# Substitutions in a minibinder against a Campylobacter DUF1425 domain-containing protein

Target sequence: MRNLNHFYSLVDKKLSYKIEWFDKDGFVIKNTIDKNYKNIRLLAKQEYIIQNITSNKQAKKYKIYIK

Starting binder, 88 residues: EEEEELEVVQEGVVDAEEAEEVAAEIAASMEAMEVEVEVEAEKVGEGKVRLRYRARIPLGPEGTLMLENEAISNGDQSTALIKLRLIN

This is the structural model for those sequences.
């Protein structure tokens, strides 16, 4: 059986994510809500960086949802 | 059909007064979900805290997703920085 592990290491993985921001009381900050998941392709041995910035001074927490 | 569910919820705290409590709650929540997580809080300025998470999320036979995240508040802005990497 030839090198199936090498084959898996060459295959990229598709993921979808979204980020929501919340205030200190746990209420979501509506103007920061993405309504759609963002699709990405994560390549083997590659680091993908997500940066999400909000100017809302009430933003104290965030959650990232990945599927 | 199915697995809409690799929804990983991570919380970043930018307020120094709450950082230790939130880190403990996050660690407990992730343990309940069988996600291996390390949480670190570091003061980086006046009333500012960097929380860093390193979570390992099993994807099955295709490997493990490593997620590292931190949140930084800088005056009028808050930034979430999240790094994703497939590991074996």
């Amino acid at each position: 059986m030839r090198n199936l592990n090498h084959f898996y290491s060459l295959v990229d993985k598709k993921l979808s994510y979204k980020i929501e921001w919340f205030d200190k009381d746990g209420f979501v900050i509506k103007n920061t809500i993405d309504k759609n998941y963002k699709n990405i392709r994560l390549l083997a041995k590659q680091e993908y960086i997500i940066q999400n910035i909000t100017s809302n001074k009430q933003a104290k927490k965030y959650k990232i949802y990945i599927k | 059909e199915e697995e809409e569910e690799l929804e990983v919820v991570q919380e970043g705290v930018v307020d120094a007064e709450e950082a230790e409590e939130v880190a403990a709650e996050i660690a407990a929540s992730m343990e309940a979900m069988e996600v291996e997580v390390e949480v670190e809080a570091e003061k980086v300025g006046e009333g500012k805290v960097r929380l860093r998470y390193r979570a390992r999320i099993p994807l099955g036979p295709e490997g493990t997703l490593m997620l590292e995240n931190e949140a930084i508040s800088n005056g009028d802005q808050s930034t979430a920085l999240i790094k994703l990497r497939l590991i074996n």

The site consists mostly of β-strands. In the starting design, binder strand 6 pairs with the target from Tyr48 to Thr54, through the backbones of Ser78, Ala80, Ile82 and Leu84. These binder residues cover a nonpolar target surface that includes Ile19, Trp21, Ile50, Tyr62 and Ile64.

All structures and effects on binding described here are computed predictions, not measurements. Each candidate is made from the best design so far and compared with it, and substitutions always refer to the binder.

## Strand 6 and its surroundings

Val8→Trp/Glu18→Ile/Leu84→His gives a binder predicted to be on par with the starting design. The pose shifts: Leu84 pairs with target Tyr48, whereas His84 pairs with Ile50 and hydrogen-bonds to Tyr62. Binder strand 1, including Trp8, now pairs with the target from Tyr62 to Ile66, and Ile18 meets target Lys61. Lost salt bridges to target Lys13 and Lys57 may offset these gains, and the candidate is not kept.

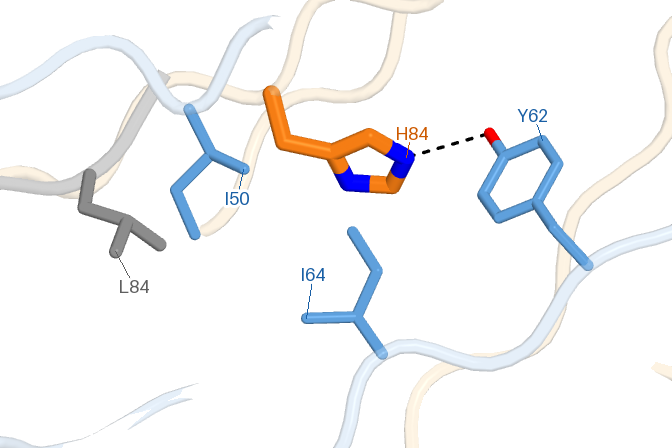
Leu84→His near target Ile50, Tyr62 and Ile64, with the old binder laid onto the new pose, the old side chain gray, the new one orange and target residues blue. Dashes in these pictures mark polar contacts in a single prediction; only those that persist from model to model count as bonds in the text.

The triple substitution Gln10→Leu/Met66→Ile/Ser78→Lys is predicted to strengthen binding. Lys78 retains serine's contacts with target Trp21 and Thr54, and its longer chain adds packing against Ala59, although it brings a like charge near target Lys60. Leu10 only grazes the target, and position 66 has no consistent contact before or after. The added packing may help, but no substitution can be credited alone. All three are carried forward.

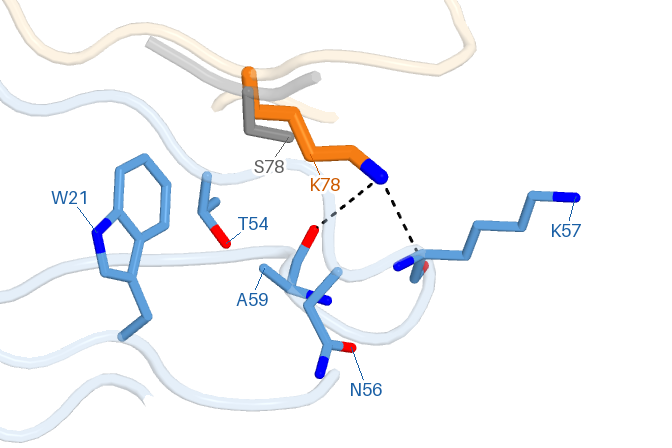
Ser78→Lys with target Trp21, Thr54, Lys57 and Ala59.

With Glu11→Met/Ala80→Gln/Leu86→Phe, the modelled hold on the target is essentially unchanged. Gln80 adds packing with target Ile19 and a hydrogen bond to Asn52, Phe86 extends beyond target Leu42 to Val11 and Lys13, and Met11 makes only glancing contact. Binder Thr79 and Ile82 lose target Ile53 and Tyr62, respectively, which may cancel the benefit. The candidate is set aside.

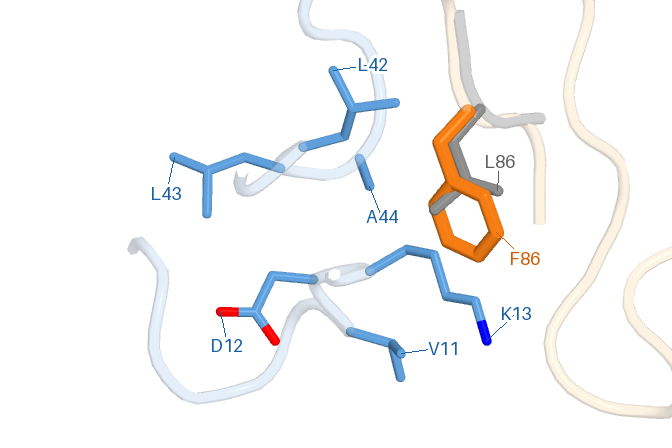
Leu86→Phe with target Val11, Lys13 and Leu42.

Lys83→Ser does essentially nothing to predicted binding. The lysine, on strand 6, only brushes target Tyr48 and Ile49, while serine hydrogen-bonds to Glu47. Binder Lys78 meanwhile loses both its hydrogen bond to target Ala59 and its proximity to Lys60. The exchange appears even, and Lys83 stays.

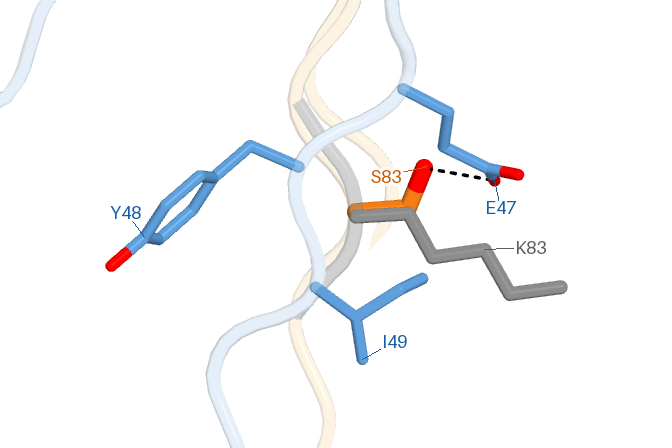
Lys83→Ser with target Glu47, Tyr48 and Ile49.

If the binder takes on Lys83→Ile, its engagement is expected to be preserved. Isoleucine rests against target Glu47 without serine's hydrogen bond, and binder Leu86 gains target Leu43 and Ala44. Charged, small polar and branched nonpolar residues fare alike, suggesting that position 83 asks little of its side chain. Lysine is again retained.

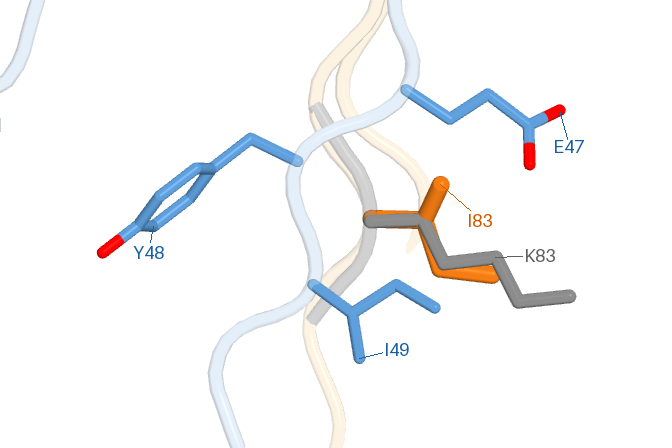
Lys83→Ile with target Glu47, Tyr48 and Ile49.

In the Lys78→Gln/Lys83→Leu/Arg85→Thr candidate, predicted recognition of the target is far poorer than in the best design so far. The binder cannot be placed reliably, so there are no new contacts to interpret. Losing the packing of Lys78 against target Trp21 and Ala59 is a plausible cause, since Lys83 and Arg85 are peripheral, but the effects cannot be separated.

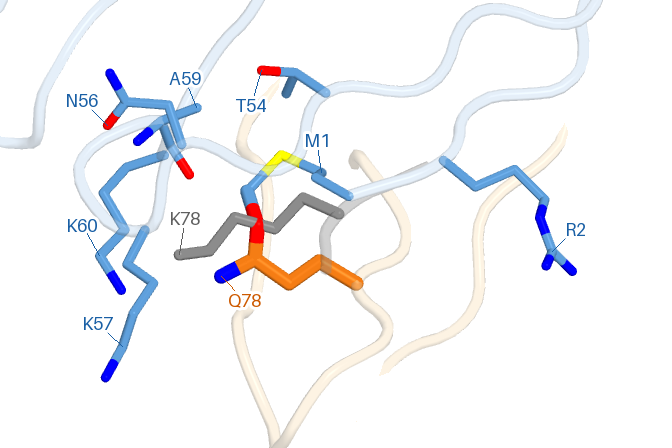
Lys78→Gln with target Thr54, Lys57, Ala59 and Lys60.

Asp15→Arg/Leu84→Lys/Arg85→Ser is predicted to make a much poorer binder, again without a dependable pose. Of the original residues, only Leu84 is well engaged, pairing with target Tyr48 and lying against Ile50. A charge on this nonpolar surface could be costly, although the other substitutions may contribute.

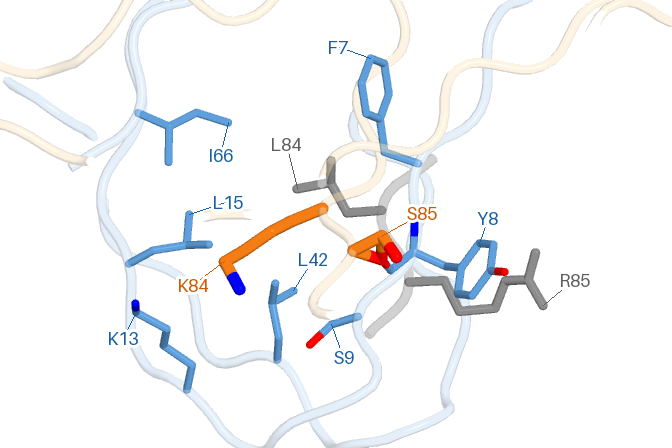
Leu84→Lys/Arg85→Ser with target Lys13, Leu15, Leu42 and Ile66.

## Strands 1 and 4 and the target's C-terminal strand

On strand 4, Glu68→Gly strengthens computed binding. The glutamate has no consistent target contact, but in a shifted pose glycine forms a backbone hydrogen bond with target Tyr62. Binder Thr64, Ile66 and Glu70 also pair along this target strand. Binder Leu6 takes over target Leu15 from Leu65, and the salt bridge from Glu62 to target Lys13 is lost. Removing the side chain may let strand 4 approach closely enough to pair. Gly68 is carried forward.

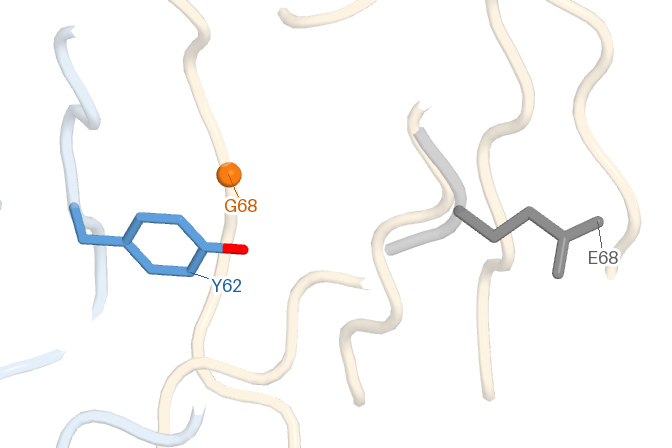
Glu68→Gly with target Tyr62, the old binder laid onto the new pose.

With Leu6→Met, the predicted hold on the target loosens greatly. Leucine, on strand 1, sits against target Leu15 and Ile66, whereas methionine only skims Ile66 and Lys67. The pose shifts, with binder Val8 now pairing with target Ile66, and binder Ile82 leaving Tyr62. The branched leucine may secure an arrangement that the more flexible methionine does not.

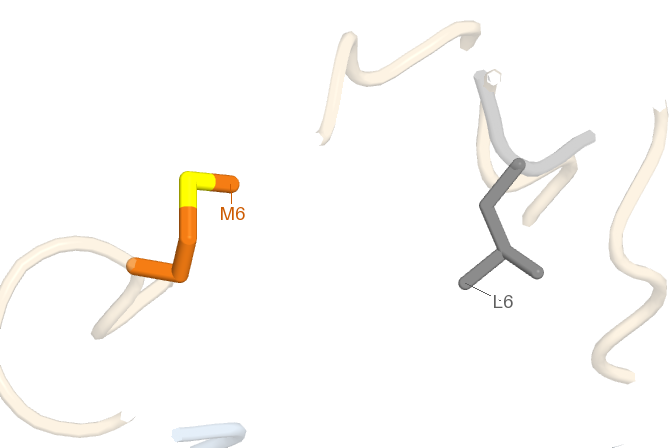
Leu6→Met, the old binder laid onto the new pose.

Thr64→Leu has essentially no effect on modelled binding and is not adopted. Both residues make the same backbone hydrogen bond from strand 4 to target Ile66, which probably explains why a polar and a nonpolar side chain serve equally.

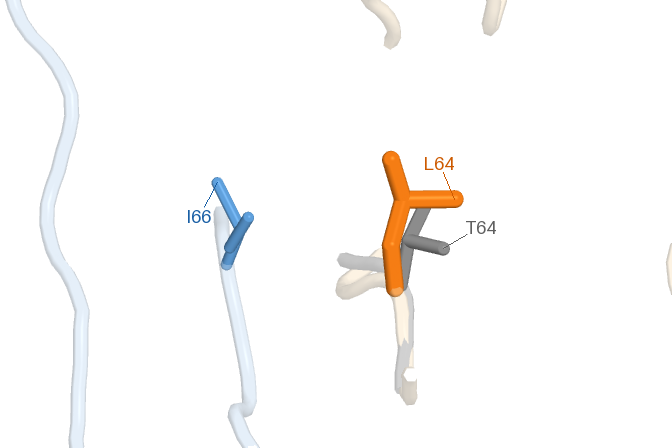
Thr64→Leu with target Ile66.

If the binder acquires Gly63→Trp, its engagement is predicted to stay about the same. The loop glycine hardly reaches the target, while tryptophan covers target Leu15, Ile66 and Lys67. The contacts do not explain why this extra packing brings no gain. Gly63 remains.

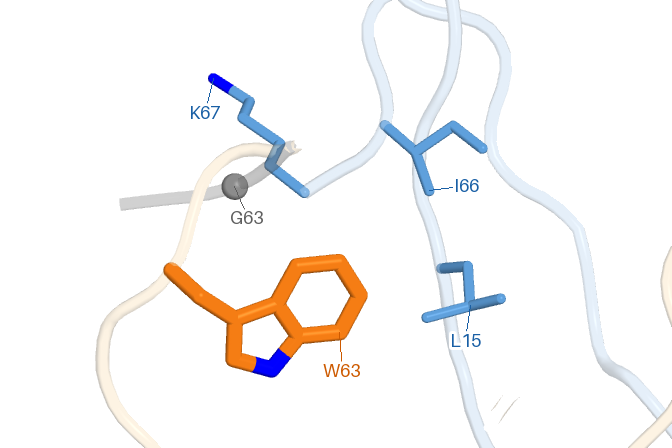
Gly63→Trp with target Leu15, Ile66 and Lys67.

## Around target Trp21 and Lys57

In the Gly68→Glu/Glu70→Tyr/Lys78→Ser candidate, computed recognition is poorer than in the best design so far. The pose shifts, and Glu68 lacks glycine's pairing with target Tyr62. Tyr70 gives up the glutamate's contacts with target Trp21 and Lys60, including a salt bridge. Ser78 keeps target Trp21 but loses packing with Thr54, Lys57 and Ala59. The result fits the earlier benefit of Gly68, without isolating it.

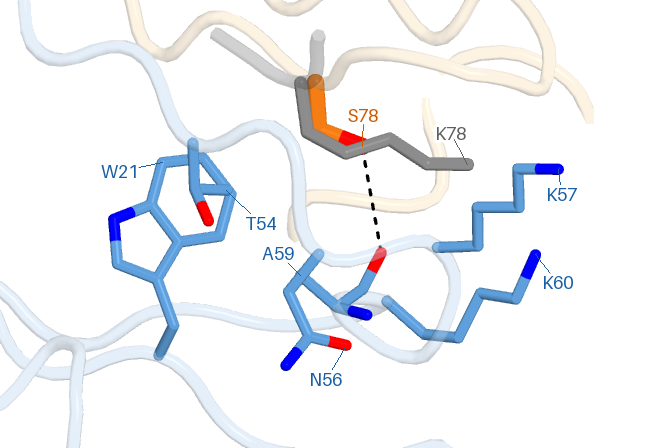
Lys78→Ser with target Trp21, Thr54, Lys57 and Ala59.

Lys78→Gly yields a binder expected to be poorer than the best design so far. The backbone hydrogen bond to target Thr54 survives, but packing against Trp21, Thr54, Lys57 and Ala59 disappears. This single substitution suggests that strand pairing is only part of the role of position 78, and glycine's flexibility may add to the cost.

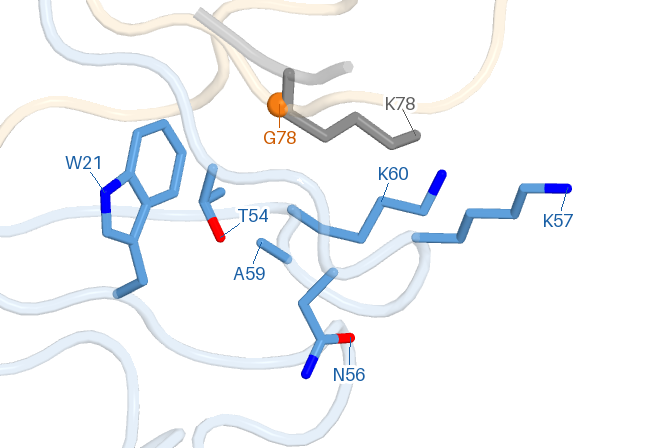
Lys78→Gly with target Trp21, Thr54, Lys57 and Ala59.

Along strand 6, Lys78→Phe/Lys83→Val/Arg85→Leu sharply weakens predicted binding, and no trustworthy pose emerges. A rigid ring may fit poorly where lysine lies between target Trp21 and the Lys57 loop. However, Lys83, which here contacts target Glu47 and Ile49, is also replaced. So is Arg85, which scarcely meets the target yet is also missing from both earlier candidates that could not be placed.

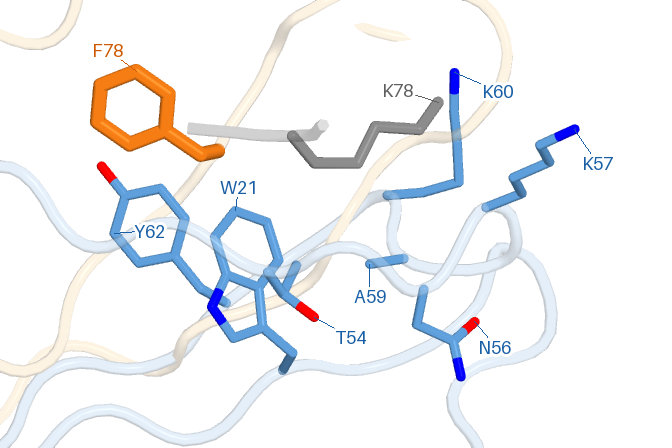
Lys78→Phe with target Trp21, Thr54, Lys57 and Tyr62, the candidate laid onto the earlier design's pose.

With Asp76→Asn, the modelled hold on the target becomes far looser. The loop aspartate lies against target Lys57 and forms a salt bridge with it, whereas asparagine only grazes Thr54 and Ser55. Because the two side chains are nearly the same size, the loss of negative charge is the likely cause.

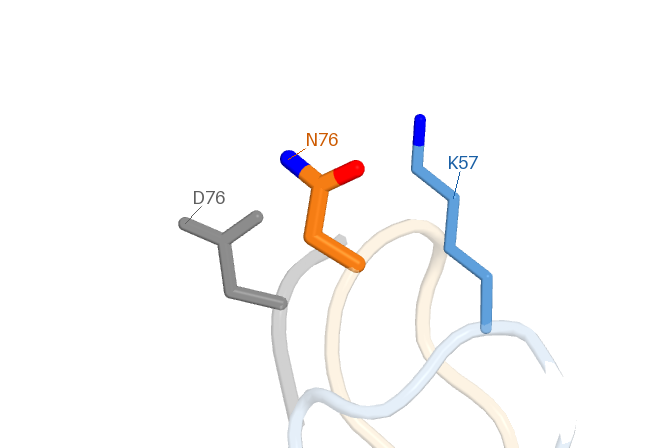
Asp76→Asn with target Lys57.

## The nonpolar center and its rim

Thr64→Tyr/Ile66→His/Ile82→Leu greatly reduces predicted binding. Tyr64 and His66 lose the backbone hydrogen bonds to target Ile66 and Ile64, respectively, and His66 instead contacts target Lys63 and Tyr65. Leu82 stays paired with target Ile50 but leaves Tyr62. Each substitution removes a β-branched, strand-favoring residue, although the neutral Thr64→Leu suggests that branching is dispensable at 64. Disrupted strand 4 pairing is a plausible explanation.

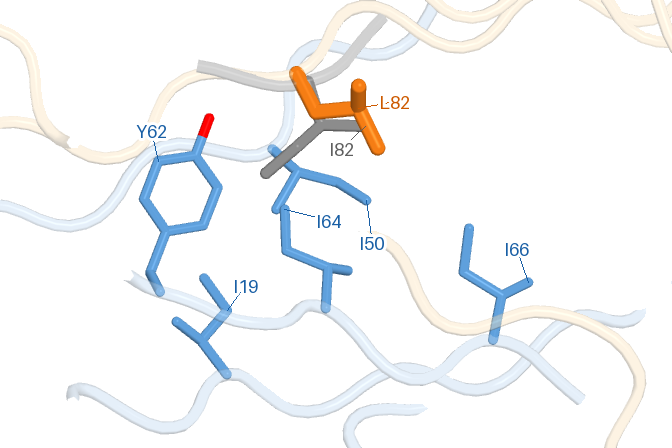
Ile82→Leu with target Ile19, Ile50, Tyr62 and Ile64.

If the binder takes on Ala80→Leu, its engagement is expected to be impaired. Leucine keeps alanine's contacts with target Trp21 and Tyr62 and adds packing with Ile19 and Asn52. However, binder Lys78 loses packing with target Trp21 and Thr54, and binder Ile82 loses Tyr62. Glutamine was tolerated here in an earlier combination and pose, so the cost may reflect leucine's shape or the present arrangement more than size alone.

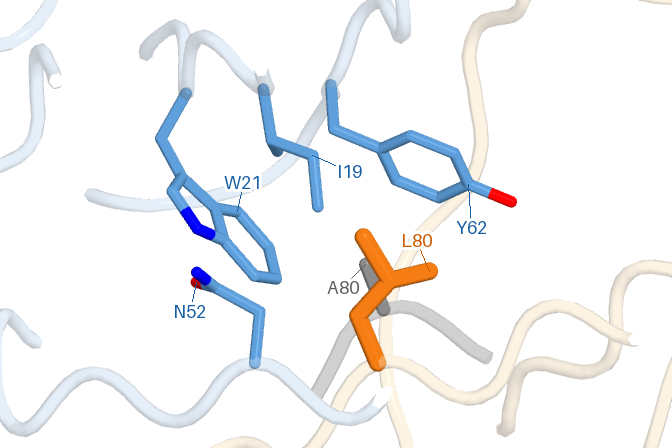
Ala80→Leu with target Ile19, Trp21, Asn52 and Tyr62.

In the Ile66→Tyr/Gln77→Tyr/Leu84→Val candidate, predicted recognition falls below that of the best design so far. Tyr77 keeps target Ile53 and adds Ser55, while Val84 stays paired with target Tyr48 but trades packing against Ile50 for Leu42 and Tyr48. Tyr66 abandons its pairing and packing with target Ile64 to lie against Tyr65. This resembles His66 and points toward position 66, though neither substitution is tested alone.

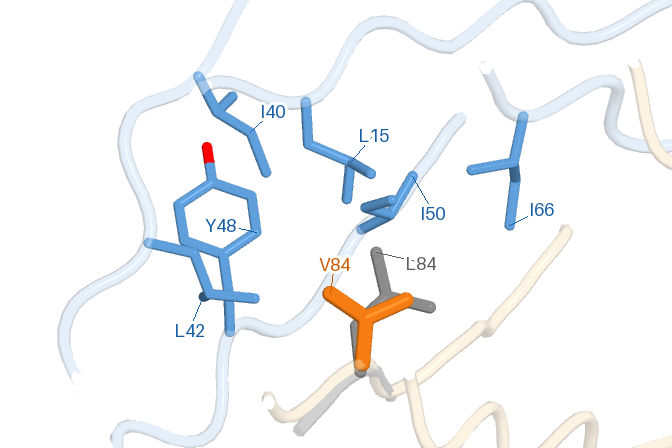
Leu84→Val with target Leu42, Tyr48 and Ile50.

Glu70→Asn gives a binder predicted to be better than the best design so far, and it is kept. The loop glutamate contacts target Trp21 and makes both a backbone hydrogen bond and a salt bridge with Lys60, whereas asparagine merely brushes Tyr62. These losses do not explain the gain. The resulting complex has binder Ala71 against target Trp21, and salt bridges from binder Glu18 and Glu25 to target Lys60 and Lys61, so other residues may compensate.

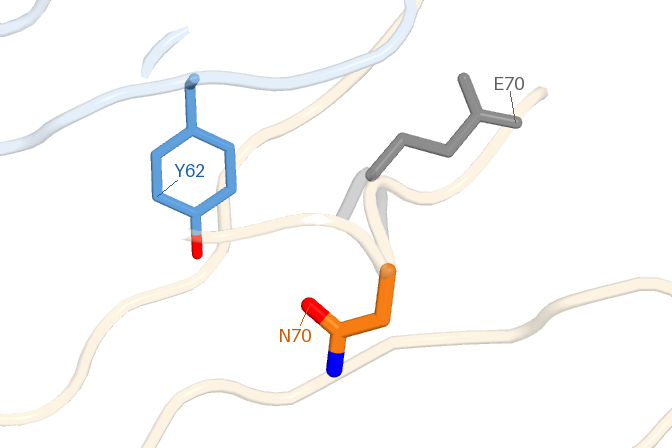
Glu70→Asn with target Tyr62, the old binder laid onto the new pose.

## The whole interface

The best design overall carries Gln10→Leu/Met66→Ile/Glu68→Gly/Glu70→Asn/Ser78→Lys. It is predicted to bind far better than the starting design, and its interface is modelled with confidence.

Final binder: EEEEELEVVLEGVVDAEEAEEVAAEIAASMEAMEVEVEVEAEKVGEGKVRLRYRARIPLGPEGTLILGNNAISNGDQKTALIKLRLIN

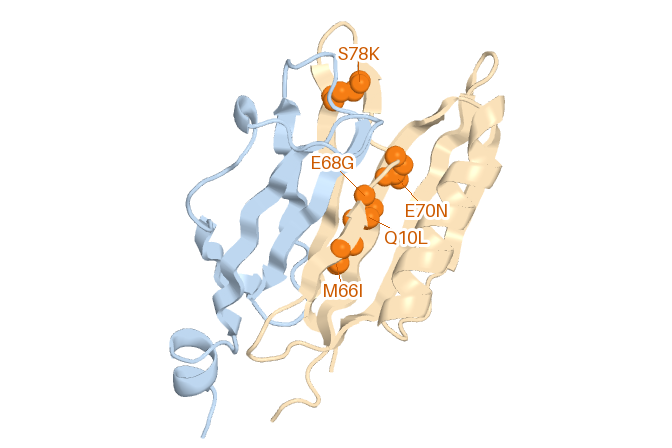
The final complex, with the target pale blue, the binder pale orange and side chains that differ from the start as orange spheres.

The predictions favor a binder that pairs with two target strands. Binder positions 78, 80, 82 and 84 run along target Thr54 to Tyr48, and positions 64, 66 and 68 along target Ile66 to Tyr62. The target's nonpolar surface is best served by binder Leu6 and a small Ala80 and, on the evidence of combined substitutions only, by Ile66, Ile82 and Leu84. The predictions also favor glycine at 68, asparagine over glutamate at 70, a negative charge at 76 facing target Lys57, and a long lysine at 78 beside target Trp21. Binder positions 63, 64 and 83 tolerate the single substitutions tried, without benefit.

The predictions disfavor neutralizing Asp76, removing the side chain at 78, methionine at 6 and leucine at 80. Less certainly, they argue against rings at 66, lysine at 84 and replacing Arg85. Added contacts alone do not reliably improve predicted binding, particularly when they come at the expense of existing strand pairing or a neighbor's packing.